# Side-chain replacements in a nanobody against a bacterial NifU family protein

The target is a bacterial NifU family protein, possibly a single domain of it, and the binder is a 125-residue nanobody. All structures and binding outcomes here are computed predictions, and none comes from an assay.

Target sequence: MTNDPLTITDAADASETTDTESDSEVTFEPIDLDTLNETIEYIRPALQSDGGDMVLLGANEGKVTIQLVGACGGCPMSTMTLTAGIERILRDRVPGVNEVIAV

Starting nanobody: EVQLVESGGGLVQPGGSLTLSCAASGFDIIYLSMAWYRQAPGKKRELVAGINRKGSTIYMDSVKGRFTISRDNAKNSVYLQMNSLRAEDTAVYYCATSTSSNLRRLYNERSFVLWGQGTLVTVSS

Residues are numbered sequentially along each chain, without an antibody numbering scheme. The starting design sits across a helical stretch of the target and the strands beside it. In CDR1, Phe27 and Leu32 rest on target Leu57 and Leu56, while Tyr31 reaches both helix and strand. In CDR2, Arg53 and Lys54 form salt bridges with target Asp34. CDR3 follows the helix, with Thr99 and Ser100 at target Glu41 and backbone hydrogen bonds to target Arg44 and Gln48, and its Val113 lies on target Asp53 and Val55. Framework Val2 touches target Gln67.

Each variant makes two replacements in the running best, which at first is the starting nanobody.

1. Y31R/F112Y changes a tyrosine that lies against target Leu33, Gly58 and Ala59, and a phenylalanine that grazes target Arg44. Predicted affinity decreases, so the starting design stays. The variant has no reliable modelled arrangement from which to read contacts. A plausible cost is putting a flexible, charged arginine where a flat ring covered a mostly nonpolar patch.

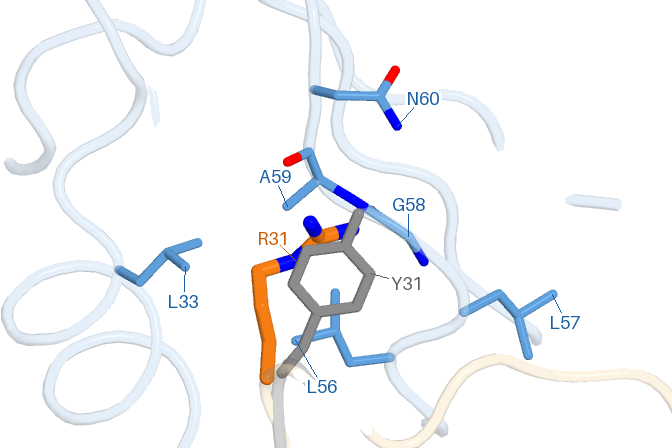
Y31R overlaid on the earlier pose near target Leu33, Gly58 and Ala59, with the old side chain gray, the new one orange and target residues blue. Dashes in these pictures mark polar contacts in a single prediction; the text follows the consensus of the predictions, so the two can differ.

2. T99R/V113Q alters two CDR3 contacts. Thr99 touches target Ile40 and Leu56 and hydrogen-bonds to Glu41, while Val113 rests on target Asp53 and Val55. The predicted effect is strongly negative, and the binder's placement is uncertain. Although arginine complements glutamate in charge, it may be too long for the space threonine fills.

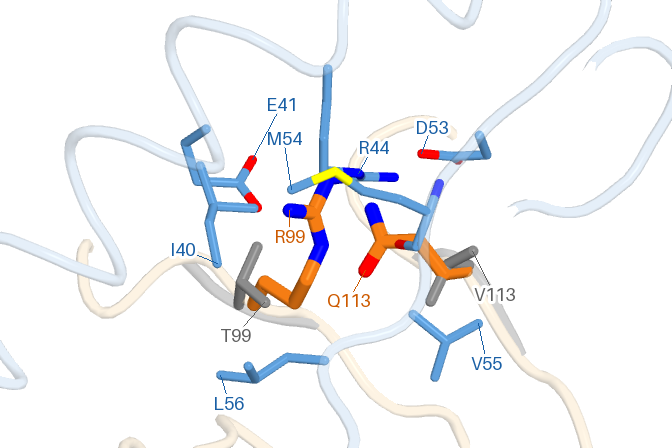
T99R/V113Q overlaid on the earlier pose, with target Ile40, Glu41, Asp53 and Val55.

3. In S100L/R110P, the outgoing serine sits against target Glu41, and the arginine's backbone hydrogen-bonds to target Arg44 and Gln48. Predicted affinity decreases sharply, and no dependable complex emerges. Proline restricts the backbone and lacks an amide hydrogen, so it could disturb those bonds, while leucine may crowd the glutamate.

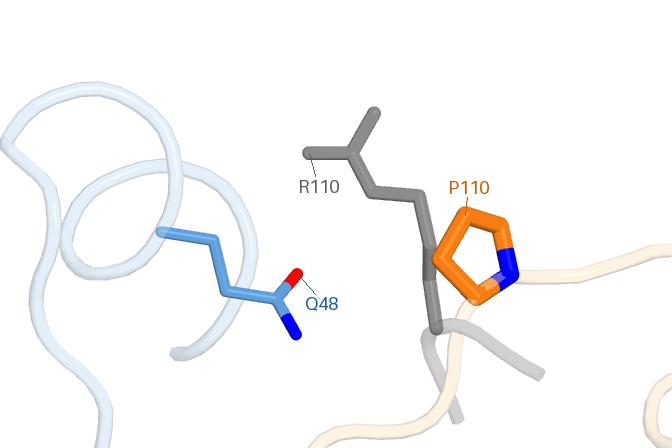
R110P superimposed on the earlier pose beside target Gln48.

4. R53I/V113Y replaces the arginine that touches target Leu33 and pairs with Asp34, along with the valine over target Asp53 and Val55. The result is a large decrease in predicted affinity, with the new contacts unresolved. Isoleucine cannot keep the salt bridge, and tyrosine may be too bulky for the valine's site.

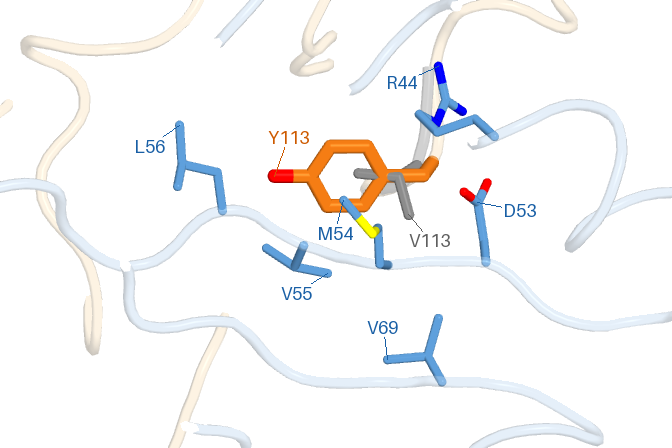
V113Y overlaid on the earlier pose near target Arg44, Asp53 and Val55.

5. T99I/S100R changes two neighbours that contact target Glu41, with Thr99 also reaching target Ile40 and Leu56. The predicted effect is strongly negative, and the binder cannot be placed with confidence. Isoleucine keeps threonine's branched shape but lacks its hydroxyl, which may matter to the glutamate. The arginine's bulk could also be responsible.

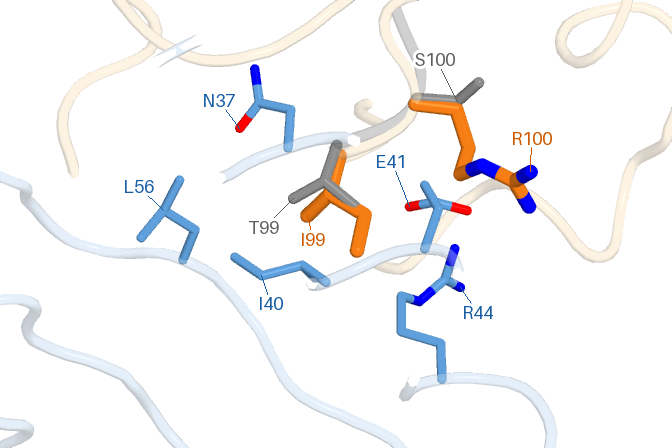
T99I/S100R superimposed on the earlier pose, with target Ile40, Glu41 and Leu56.

6. Y31H/S98G exchanges the tyrosine on target Leu33, Gly58 and Ala59 and a serine in marginal contact with target Glu41. Predicted affinity decreases, and the geometry is uncertain. Histidine offers a smaller, more polar ring, and glycine may loosen the base of CDR3.

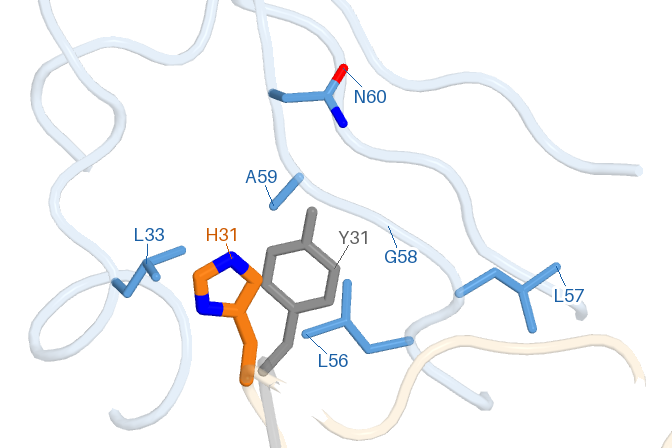
Y31H overlaid on the earlier pose among target Leu33, Gly58 and Ala59.

7. Y31W/T99H enlarges both the ring beside target Leu33 and the residue that meets target Ile40, Glu41 and Leu56. Predicted affinity decreases greatly, leaving the starting design as the running best. No trustworthy contacts are available, but crowding at either site is a reasonable guess.

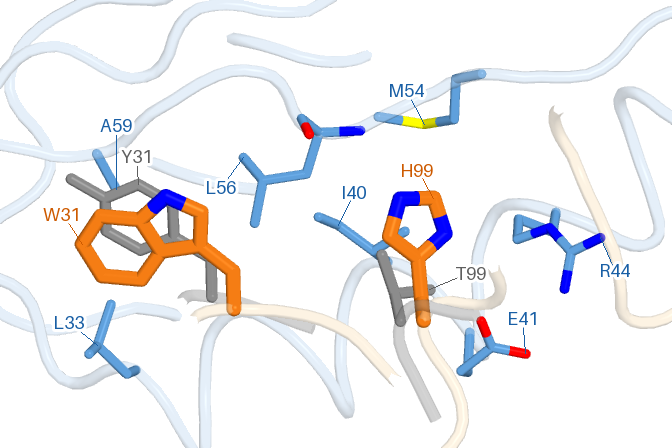
Y31W/T99H with target Leu33, Ile40, Glu41 and Leu56.

8. L32Y/S111A replaces a leucine resting on target Leu56 and a serine whose backbone hydrogen-bonds to target Arg44. The predicted effect is strongly positive, and this variant becomes the running best. Tyr32 still lies against target Leu56 and adds a hydrogen bond to its backbone, while Ala111 keeps the bond to target Arg44. Elsewhere, binder Tyr31 gains a hydrogen bond to the backbone of target Ala59, and binder Leu114 meets target Val55. Binder Arg105 also comes near the like-charged target Arg44. The new bonds to the strand backbone may explain the gain, though the two replacements cannot be credited separately.

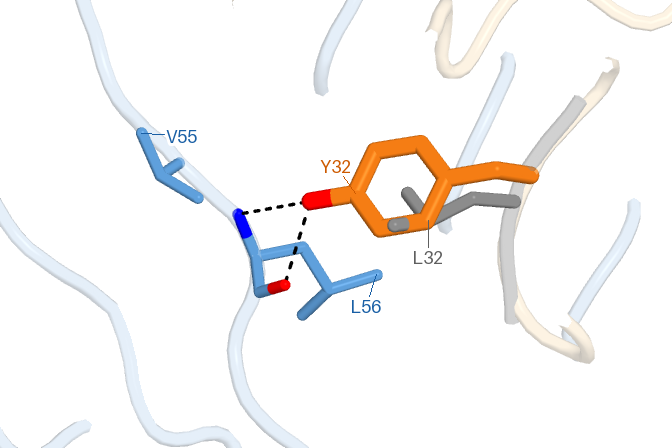
L32Y beside target Val55 and Leu56.

9. F27W/T99S changes the phenylalanine on target Leu57 and the threonine that now contacts target Asn37 as well as Ile40, Glu41 and Leu56. Predicted affinity decreases steeply, without a reliable model of the complex. Serine keeps the hydroxyl but lacks the methyl group, which suggests that threonine's nonpolar contact matters too. The larger tryptophan could equally contribute.

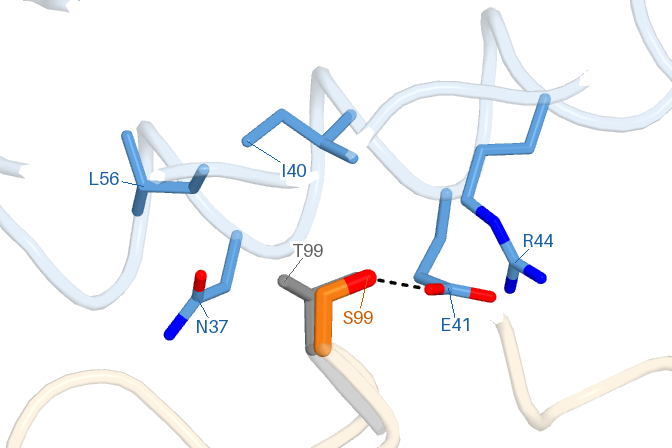
T99S with target Asn37, Ile40, Glu41 and Leu56.

10. K54R/V113K alters a lysine paired with target Asp34 and the valine against target Asp53 and Val55. The predicted effect is large and negative, and the binding arrangement is unclear. K54R preserves the charge, so suspicion leans toward Lys113. An aspartate nearby does not guarantee that a long, positive side chain will fit.

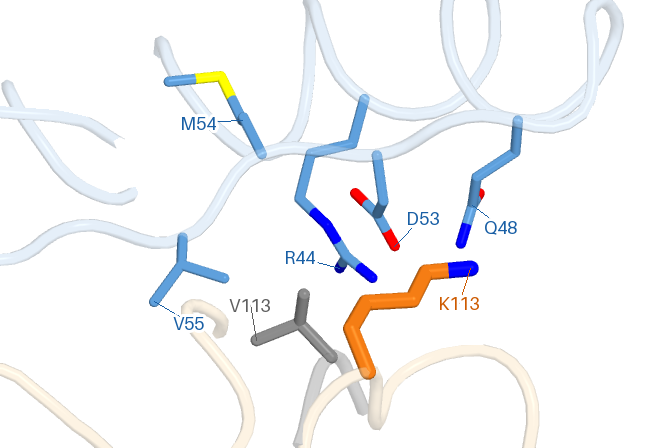
V113K overlaid on the earlier pose near target Arg44, Asp53 and Val55.

11. R104E/A111S reverses the charge of a residue with no stable target contact and restores serine where the binder's backbone bonds to target Arg44. Predicted affinity decreases sharply. Glu104 makes no stable contact either, and Ser111 keeps the bond. Target Arg44 even gains a bond from the backbone of binder Phe112 and is no longer close to binder Arg105. These contacts do not explain the loss.

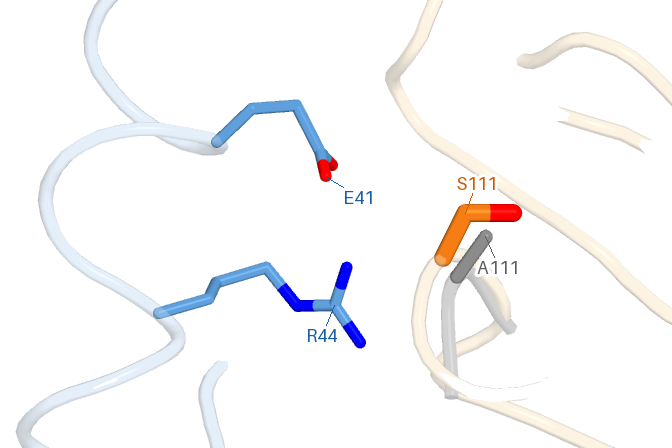
A111S with target Glu41 and Arg44.

12. G26Y/F112Q changes two peripheral residues, a glycine that brushes target Leu57 and a phenylalanine that brushes target Arg44 and Asp53. A large decrease in predicted affinity follows. Tyr26 adds little contact, Gln112 makes a backbone hydrogen bond to target Arg44, and binder Val113 loses its contact with target Asp53. The original residues may help shape their loops, but the contacts alone say little.

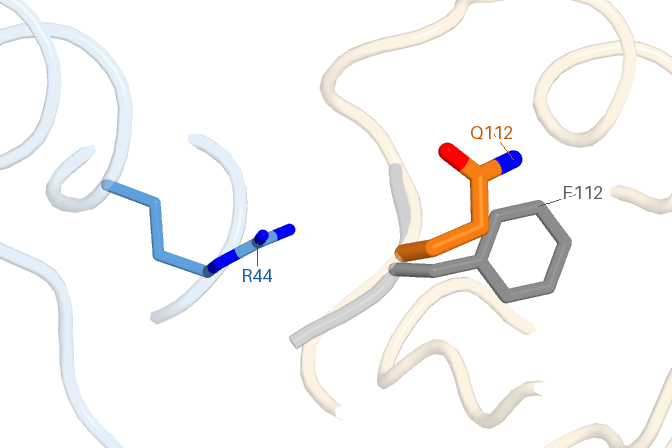
F112Q next to target Arg44.

13. S100A/S101I replaces adjacent serines, the first against target Glu41 and the second just reaching target Asn37. Predicted affinity increases, and both replacements join L32Y/S111A in the running best. Ala100 stays against target Glu41 and adds a backbone hydrogen bond to it, while Ile101 lies across target Asp34 and Asn37. Binder Arg53 gains a hydrogen bond to that asparagine, as binder Thr99 stops packing against it. The pair probably fits the helix more closely, since even polar residues offer carbon surface for a nonpolar side chain to cover.

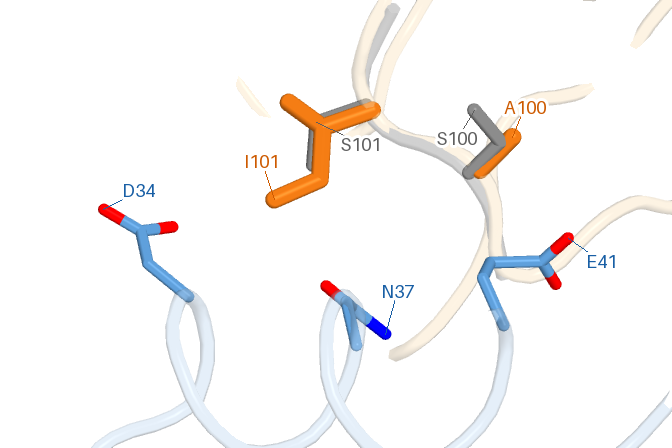
S100A/S101I with target Asp34, Asn37 and Glu41.

14. Y31H/V113E changes the tyrosine that now touches target Leu33, Leu56, Gly58 and Ala59 and bonds to the Ala59 backbone, plus the valine on target Asp53. The predicted effect is strongly negative, with no dependable placement. Histidine probably cannot match tyrosine's reach, and glutamate may be repelled by the aspartate.

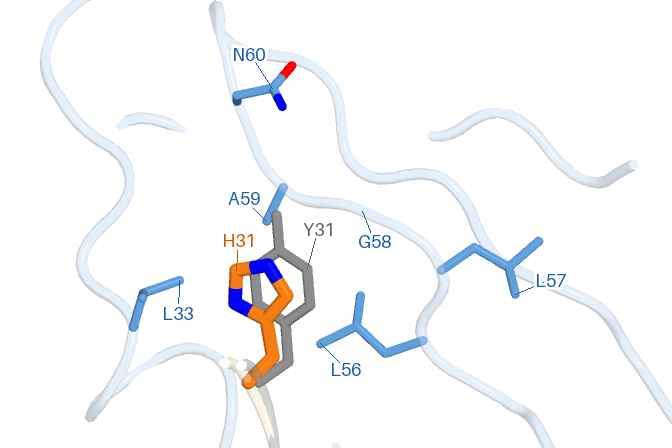
Y31H superimposed on the earlier pose near target Leu33, Leu56 and Ala59.

15. F27Y/L114I adds a hydroxyl to the ring on target Leu57 and shifts the branching of the side chain on target Val55. Predicted affinity is essentially unchanged, and the running best is kept. Tyr27 only skims target Leu57, while Ile114 holds its contact. At target Glu41, binder Thr99 gains packing and binder Ala100 loses its backbone bond. These small shifts may offset one another.

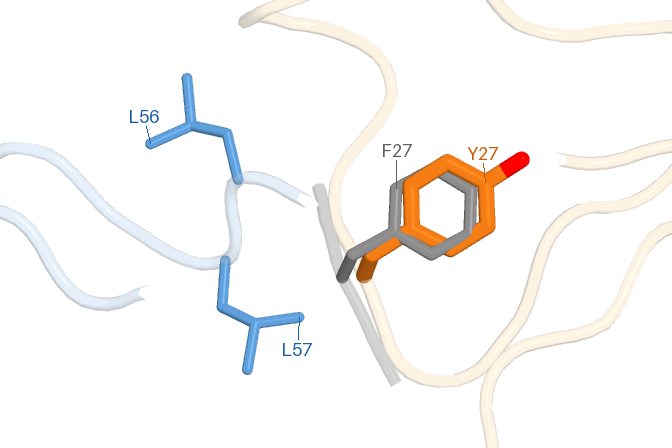
F27Y beside target Leu56 and Leu57.

16. A100R/A111E puts charges in place of two alanines whose backbones bond to target Glu41 and Arg44, respectively. Predicted affinity decreases greatly, and the new contacts cannot be established. Each charge looks complementary on paper, but where a loop's backbone lies close to the target there may be little room for a long side chain.

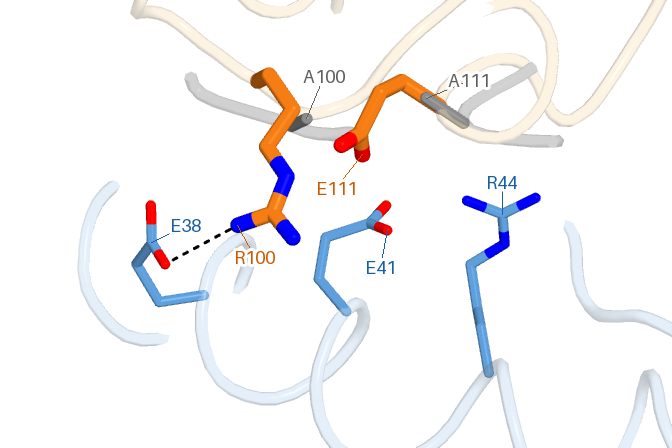
A100R/A111E overlaid on the earlier pose, with target Glu38, Glu41 and Arg44.

17. F27M/Y31F replaces the ring on target Leu57 and removes the hydroxyl from the tyrosine bonded to the backbone of target Ala59. The predicted effect is large and negative. Met27 still touches target Leu57, now joined by binder Val2. Phe31 keeps the tyrosine's packing and its backbone bond to target Asn37, but loses the bond to target Ala59. This points to the hydroxyl, although methionine may share the blame.

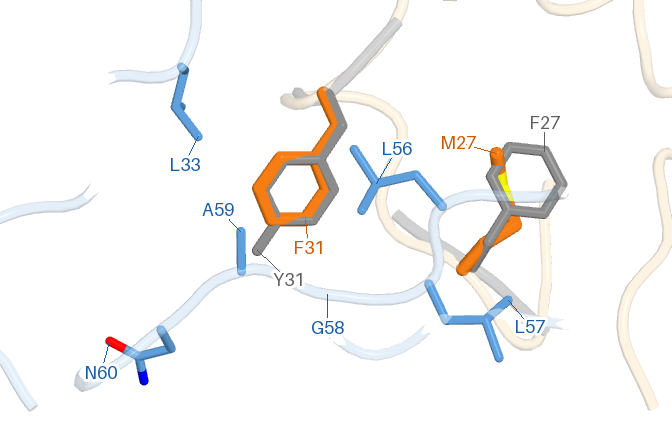
F27M/Y31F with target Leu33, Leu57 and Ala59.

18. Y32I/V113N exchanges the tyrosine that touches and hydrogen-bonds to target Leu56, and the valine on target Asp53. Predicted affinity decreases. Ile32 keeps the packing without the hydrogen bond. Asn113 meets target Arg44 and Val55 and bonds to the backbone of target Met54, while binder Leu114 leaves target Val55. Binder Val2 and Thr99 gain some packing, but the losses along the strand appear to outweigh the gains.

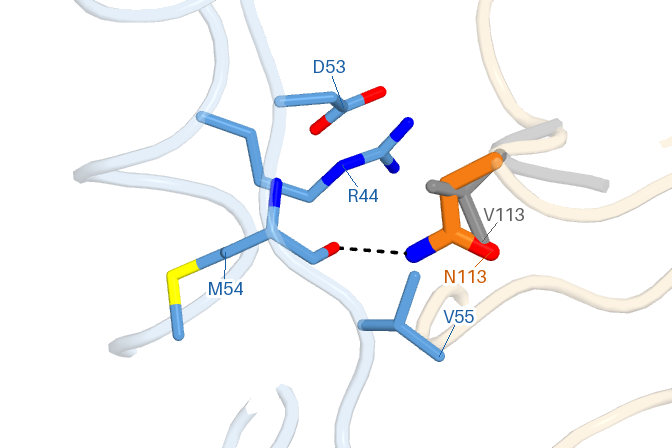
V113N with target Arg44, Asp53, Met54 and Val55.

19. Y31L/S98E replaces the tyrosine spanning target Leu33, Leu56, Gly58 and Ala59, and the serine at the edge of target Glu41. The predicted effect is strongly negative, and the complex is poorly defined. Leucine has neither ring nor hydroxyl, and the new glutamate may repel the target's.

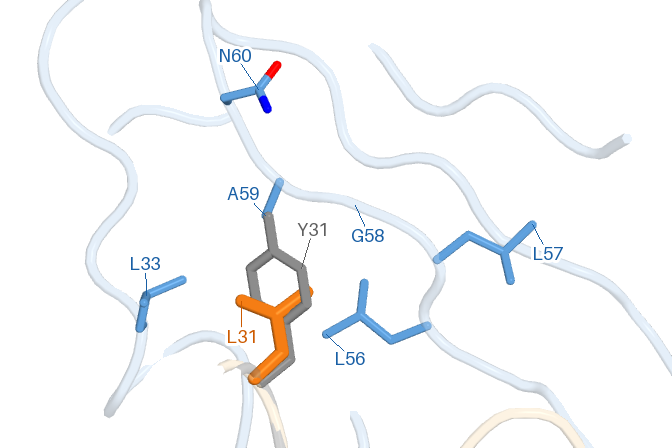
Y31L overlaid on the earlier pose among target Leu33, Leu56, Gly58 and Ala59.

The best design overall is variant 13, which carries L32Y/S100A/S101I/S111A. Its predicted affinity is far higher than that of the starting design, and its interface is modelled with confidence.

Final nanobody: EVQLVESGGGLVQPGGSLTLSCAASGFDIIYYSMAWYRQAPGKKRELVAGINRKGSTIYMDSVKGRFTISRDNAKNSVYLQMNSLRAEDTAVYYCATSTAINLRRLYNERAFVLWGQGTLVTVSS

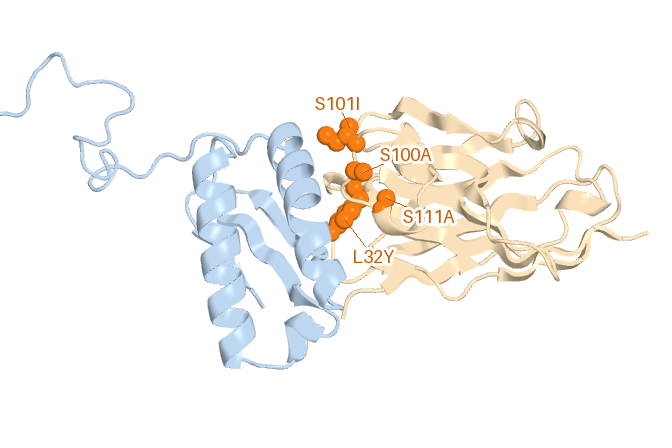
The whole final complex, with the target pale blue, the binder pale orange and the side chains of L32Y/S100A/S101I/S111A as orange spheres.

Because replacements come in pairs, the preference at any one position is an inference. Along the target's strands, the predictions favor tyrosines at binder positions 31 and 32, whose rings cover nonpolar surface while their hydroxyls reach the backbone of target Ala59 and Leu56. Binder positions 27 and 114 suit an aromatic and an aliphatic side chain against target Leu57 and Val55, with some tolerance for close relatives. A compact valine is favored at binder position 113.

Along the helix, the predictions favor positive charges at binder positions 53 and 54 opposite target Asp34, and a threonine at 99 that both packs and hydrogen-bonds. They also favor small alanines at binder positions 100 and 111 and a nonpolar isoleucine at 101. In the final model, binder Arg105 pairs with target Glu41, and the backbone of binder residues 110 and 111 holds target Arg44 and Gln48.

The predictions disfavor variants that remove either tyrosine's hydroxyl, put long or charged side chains at binder positions 99, 100, 111 or 113, or place proline at 110. On this surface they favor close fit and hydrogen bonds involving the backbone over charges added opposite the target's own.